Nanobody design against an MbcA/ParS/Xre family antitoxin

The target was a protein of the MbcA/ParS/Xre antitoxin family, possibly a single domain of it. Its site was a helical surface mixing hydrophobic side chains with charged, mostly acidic ones. All structures and binding outcomes here were computed, and none came from an experiment.

Target sequence: MTDLEILSSDVIALGNQLRAASLRALEIITVTDGELAEKLLQTFGNADFAASWLVLSQPHFNGKNPLEVLSGGQRDEVVNVLRRIQYGICA

Starting nanobody: QVQLQESGGGLVQPGGSLRLSCAASGDVANIYRYGWYRQSPGKQRELVATIFKSGSAFHVYSVKGRFTISRENAKNAWYLQMNSLKPEDTGVYYCHARSRSGGDSWGQGTQVTVSS

Residues are numbered sequentially along each chain, with no antibody numbering scheme. At the start, the binder's CDR2 lay across the target between L26 and A47, while framework residues reached A20, L23 and D48. Each variant was built on the best design so far, called the reference, and compared with it.

G103R replaced a CDR3 glycine that had no lasting contact with the target. The variant's affinity was estimated to be close to that of the reference, and it was not kept. The arginine found no partner either.

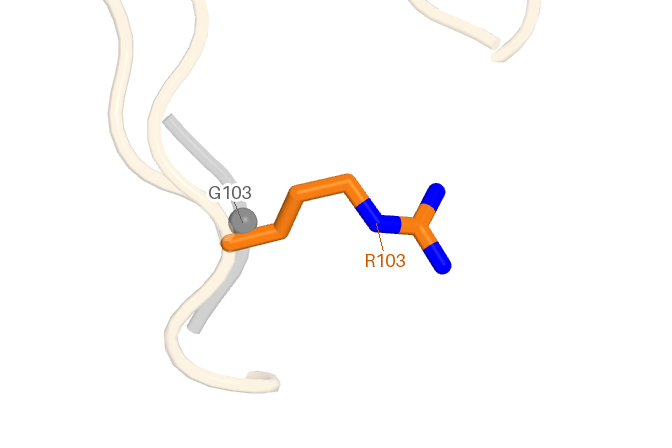
G103R, with no target residue near enough to draw; close-ups show old side chains in gray, new ones in orange and target residues in blue. Throughout, dashed lines are the polar contacts of just the one model drawn; a bond that most other predictions lack is treated as absent in the text.

Y32L/T50K/F52M changed CDR1's Y32, which grazed target G34, E35 and E38, and two CDR2 residues: T50, against target T30, and F52, covering target G34, A37, E38 and L41. The model predicted a much weaker interface and could not place the binder reliably. Losing the broad ring or crowding in a lysine could each have been responsible.

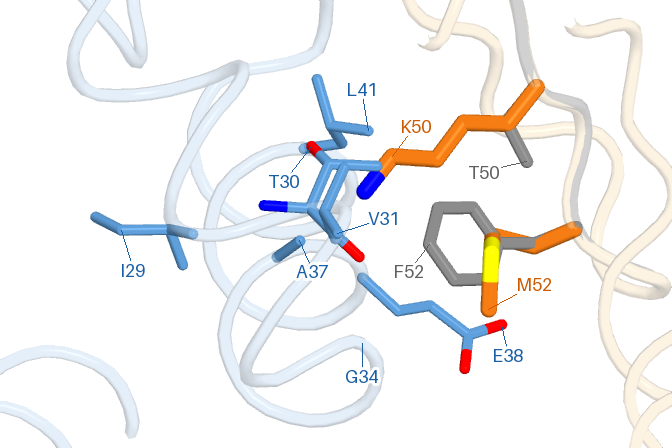
F52M and T50K on the reference pose, with target T30, G34, A37, E38 and L41.

Y32F/Y34V/R98Q removed the hydroxyl from that lightly touching tyrosine and replaced two binder residues without target contacts, in CDR1 and CDR3. This variant was predicted to be tighter and became the reference. F32 settled against target G34, E35 and E38, although binder T50 and K64 lost their packing with target T30 and L23. Closer hydrophobic contact at 32 may have helped, but no replacement was tested alone.

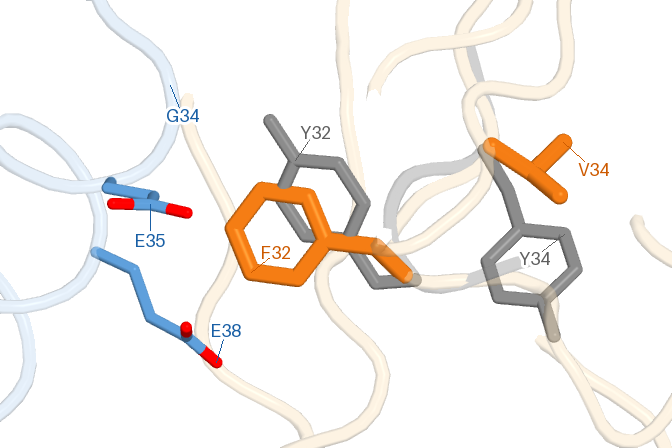
Y32F and Y34V, with target G34, E35 and E38.

F52L/A57S/F58T altered CDR2 at F52, at A57, which brushed target L41, and at F58, which rested on target L26, E27, T30 and A47. After these replacements, the binder was expected to bind far more loosely. No dependable pose emerged, plausibly because smaller side chains could not cover the surface under the two rings.

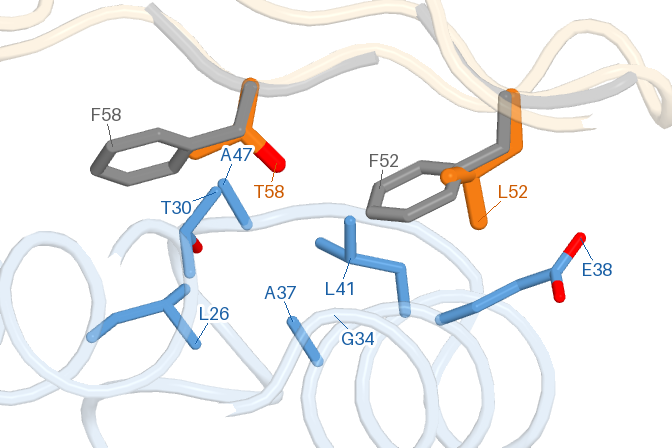
F58T and F52L on the reference pose, with target L26, T30, A37, L41 and A47.

A57I enlarged only the CDR2 alanine beside target L41. Its affinity was estimated to be higher, and it was carried forward. The isoleucine lightly touched target L41 and A47. A little more hydrophobic surface, or a β-branched residue's preference for an extended backbone, might account for the gain.

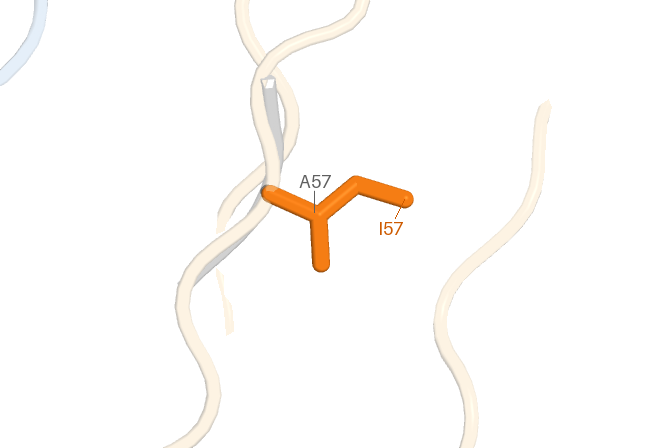
A57I, with no target residue near enough to draw.

R33Y/K53S/S54N/I57E replaced CDR1's R33, hydrogen-bonded to the backbone of target T30, and three CDR2 residues: the noncontacting K53, S54, hydrogen-bonded to target E38, and I57. The model indicated a greatly weakened interface, with no trustworthy placement. Both hydrogen bonds were at risk, and the change in charge probably suited the acidic site poorly.

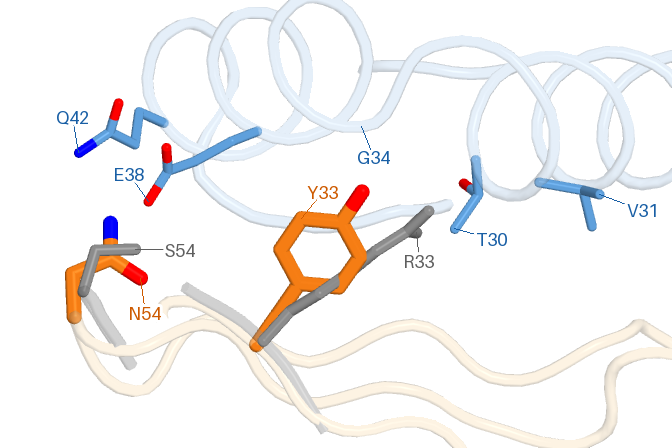
R33Y and S54N on the reference pose, with target T30, V31, G34, E38 and Q42.

F32H put a polar ring in place of the CDR1 phenylalanine lying against target G34, E35 and E38. The prediction was looser binding than the reference. Histidine formed a hydrogen bond to target E38 but gave up the packing. This suggested that covering the glycine and the glutamates' carbon stems was worth more than an added polar bond.

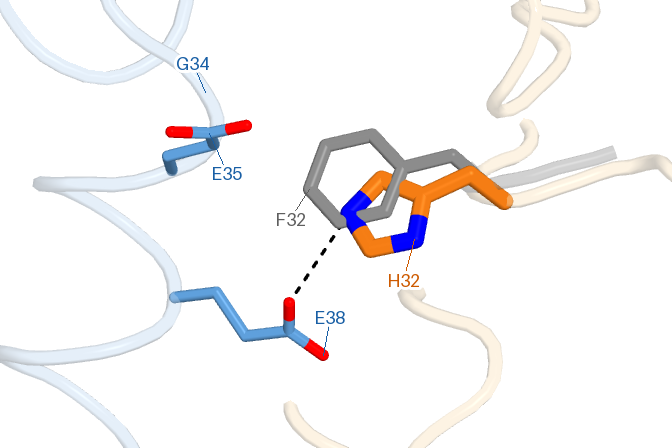
F32H, with target G34, E35 and E38.

S54E/S56L/F58Y/R100W changed binder S54 and F58, CDR2's S56, which lay against target L41, and CDR3's R100, which formed a salt bridge with target E38. Afterward, modelled binding was far looser and the pose uncertain. Target E38 stood to lose its positive partner and face another carboxylate, a likely source of repulsion.

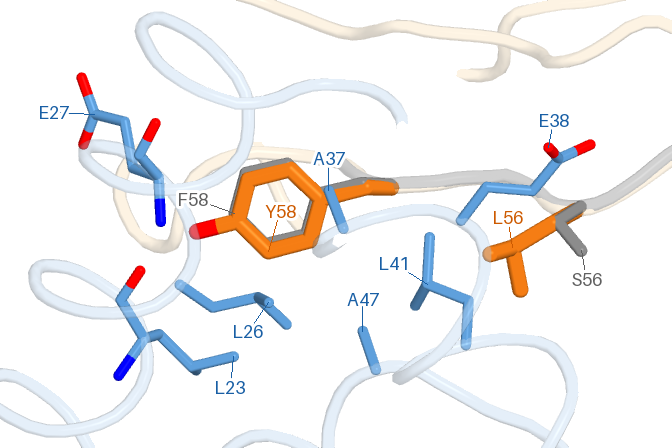
F58Y and S56L on the reference pose, with target L26, E27, E38, L41 and A47.

F32N/F52L/F58L replaced the three binder phenylalanines that together spanned target L26 to A47. Estimated affinity fell far below that of the reference, and no convincing complex was found. Shrinking all three probably removed too much hydrophobic contact, though their shares could not be separated.

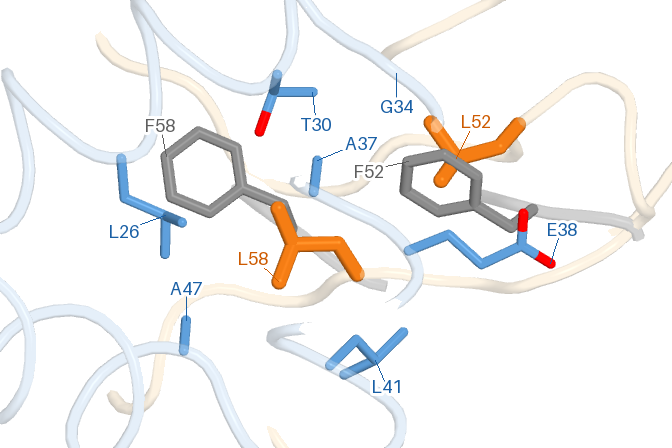
F58L and F52L, with target L26, T30, G34, A37, L41 and A47.

F32L/S54N/F58L/Q98E changed two of those rings, the serine bonded to target E38, and the noncontacting Q98 of CDR3. The model predicted a much weaker interface and left the binder's position unresolved. Keeping F52 was evidently not enough, perhaps because leucine at 58 covered less of the patch around target L26.

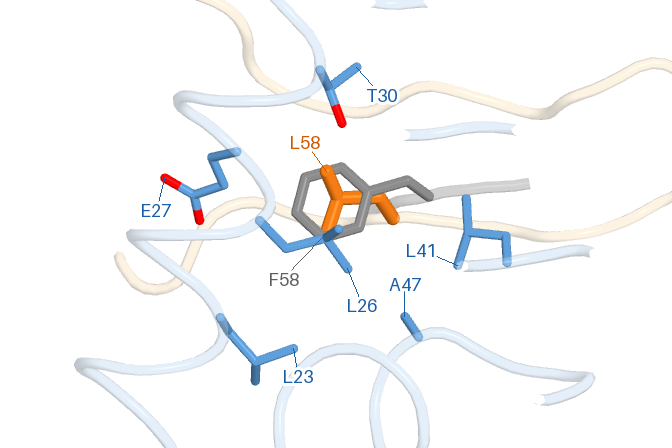
F58L, with target L23, L26, E27, T30, L41 and A47.

A29S/S54N/F58Y combined a replacement at a noncontacting CDR1 position with changes to the serine at target E38 and the ring over target L26. It was predicted to be far looser than the reference. Yet N54 hydrogen-bonded and packed with target E38, and Y58 retained the phenylalanine's contacts. Farther away, binder Y61 left target A20, while binder K64 moved from the like-charged target R19. These contacts did not explain so large a loss.

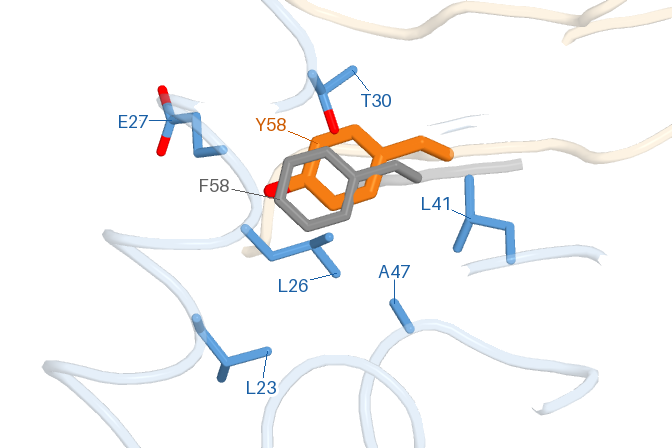
F58Y, with target L23, L26, E27, T30, L41 and A47.

F32Q/R33D/T50D/F58L replaced the rings over target G34 and L26, along with binder R33 and T50, both in contact with target T30. After this, the binder was expected to bind much more loosely, and it had no reliable pose. Two new aspartates facing an acidic surface probably compounded the lost aromatic contact.

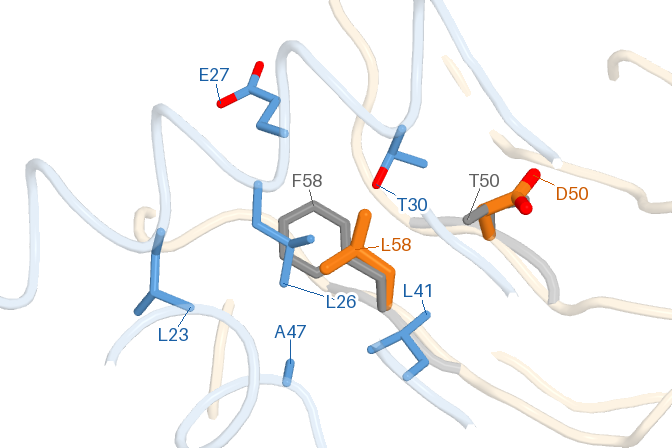
F58L and T50D on the reference pose, with target L26, E27, T30, L41 and A47.

F32L/R33N/S54N changed the binder's ring over target G34 and its hydrogen-bond partners for target T30 and E38. Affinity was estimated to be far lower. L32 made no lasting contact, N33 only grazed target G34, and binder Y61 lost target A20 and L23. N54 again engaged target E38. Both posed N54 variants lost contact at Y61, hinting that the longer side chain shifted the binder, although it was never tested alone.

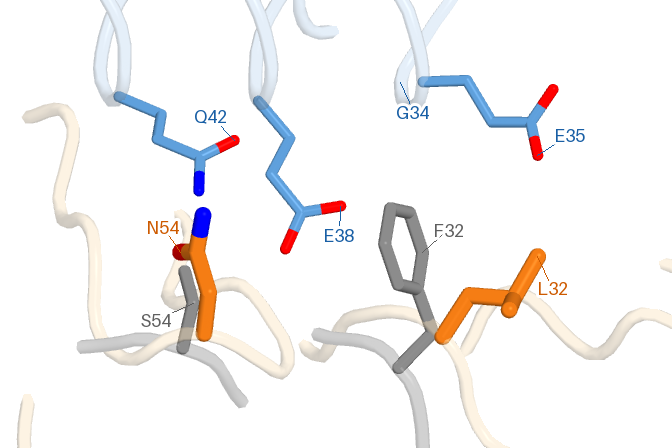
S54N and F32L, with target G34, E35, E38 and Q42.

A29S/F32L/K53S/I57V changed the binder's noncontacting A29 and K53, the ring over target G34, and the isoleucine brushing target L41 and A47. The model predicted a stronger interface, and this became the reference. L32 now lay against target G34, E35 and E38, V57 kept its light contacts, and S53 just reached target E38. Binder R33 gained packing with target T30, and binder S54 added packing and a backbone hydrogen bond with target E38. Smaller side chains may have let the loops sit closer. A29S, F32L and K53S had each appeared in variants with much lower predicted affinity, so their effects could not be read from those groups.

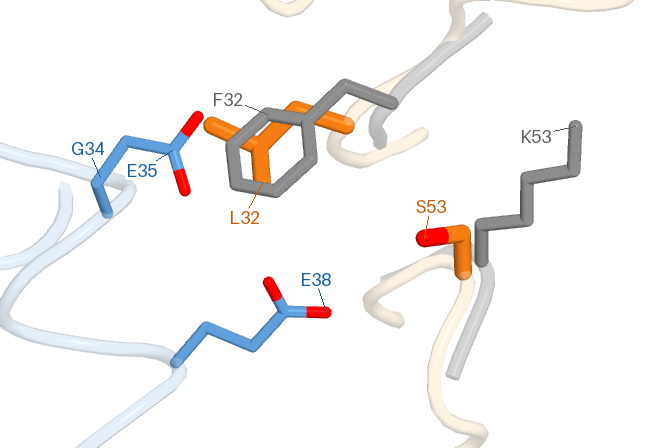
F32L and K53S, with target G34, E35 and E38.

S53E introduced a negative charge at the CDR2 serine just touching target E38. It was predicted to be far looser than the reference. The binder adopted a different pose, with E53 out of contact. Since lysine and serine had both been accommodated here, repulsion from target E38 seemed a likelier cause than size.

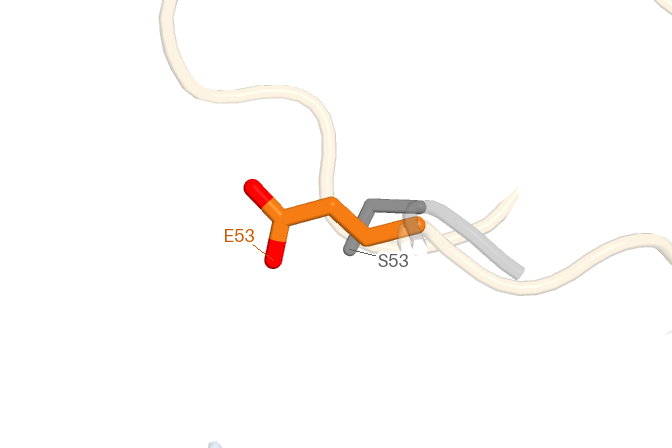
S53E, with the previous binder laid onto the variant's pose and no target residue near enough to draw.

L32D/F52W/S56N/R100G replaced the binder's leucine over target G34, its central ring, the serine against target L41, and the arginine now bridging target E35 and E38. Afterward, modelled binding was looser. W52 kept most of the ring's contacts and hydrogen-bonded to the backbone of target G34, and N56 still met target L41. However, D32 sat near target E38, the salt bridges vanished, and binder S54 lost its added contacts. Charge probably mattered, leaving tryptophan's own effect unknown.

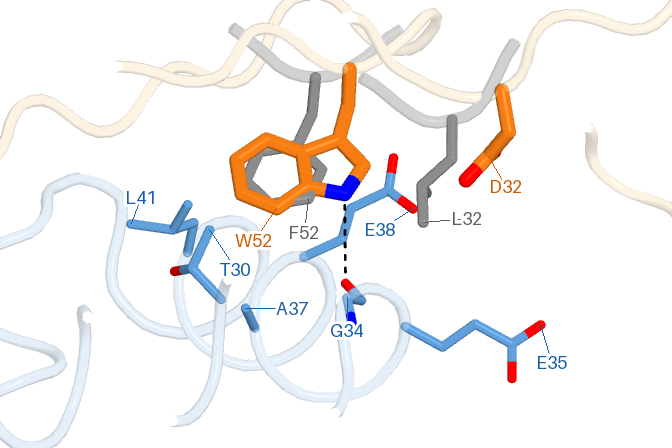
F52W and L32D, with target T30, G34, E35, A37, E38 and L41.

T50K/F52T/S54A changed three CDR2 residues: T50, grazing target T30, F52, spanning target T30 to L41, and S54, against target E38 and Q42. Estimated affinity was far lower, with no credible pose. Threonine probably could not fill the ring's space, and alanine had no hydroxyl to offer target E38.

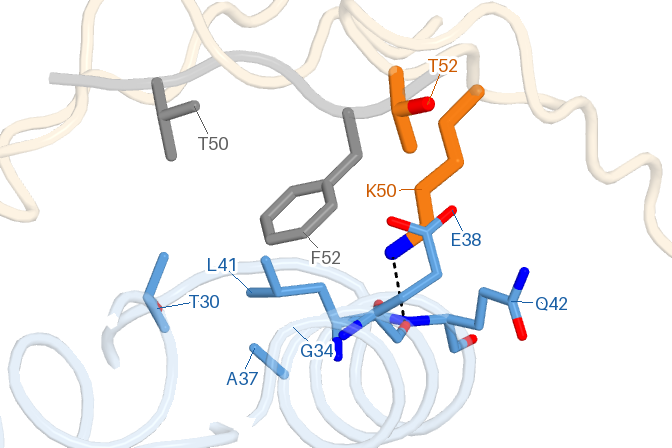
F52T and T50K, with target T30, G34, A37, E38, L41 and Q42.

The best design overall was the A29S/F32L/K53S/I57V variant, which differed from the start by A29S/Y32L/Y34V/K53S/A57V/R98Q. It was predicted to bind far better than the start, with a confidently modelled interface.

Final nanobody: QVQLQESGGGLVQPGGSLRLSCAASGDVSNILRVGWYRQSPGKQRELVATIFSSGSVFHVYSVKGRFTISRENAKNAWYLQMNSLKPEDTGVYYCHAQSRSGGDSWGQGTQVTVSS

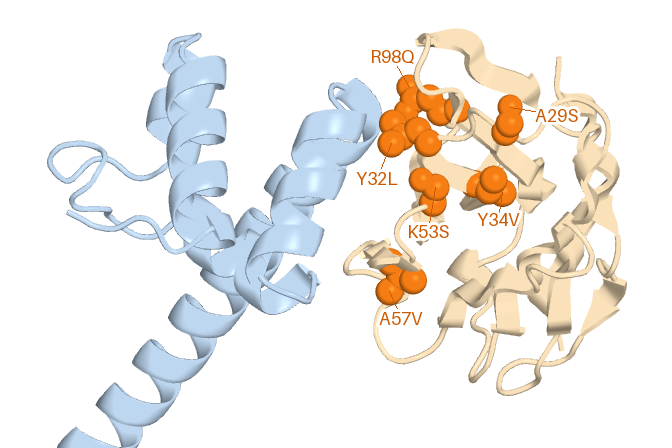
The final complex, with the target in pale blue, the binder in pale orange and side chains differing from the start as orange spheres.

The predictions favored aromatic rings at binder 52, over target T30 to L41, and at binder 58, over target L26, E27 and A47. Every nonaromatic replacement at either came with an unresolved pose, though always alongside other changes. They favored phenylalanine or leucine at binder 32, and isoleucine or valine at 57. Around target E35 and E38, the preferred binder residues were serine at 54 for hydrogen bonding and arginine at 100 for salt bridges, with R33 holding target T30. Framework residues L47, V60, Y61 and K64 completed the interface, the last pairing with target D48, and were never varied. The predictions argued against polar residues at binder 32, lysine or aspartate at 50, asparagine at 54 and, most directly, new negative charge near target E38.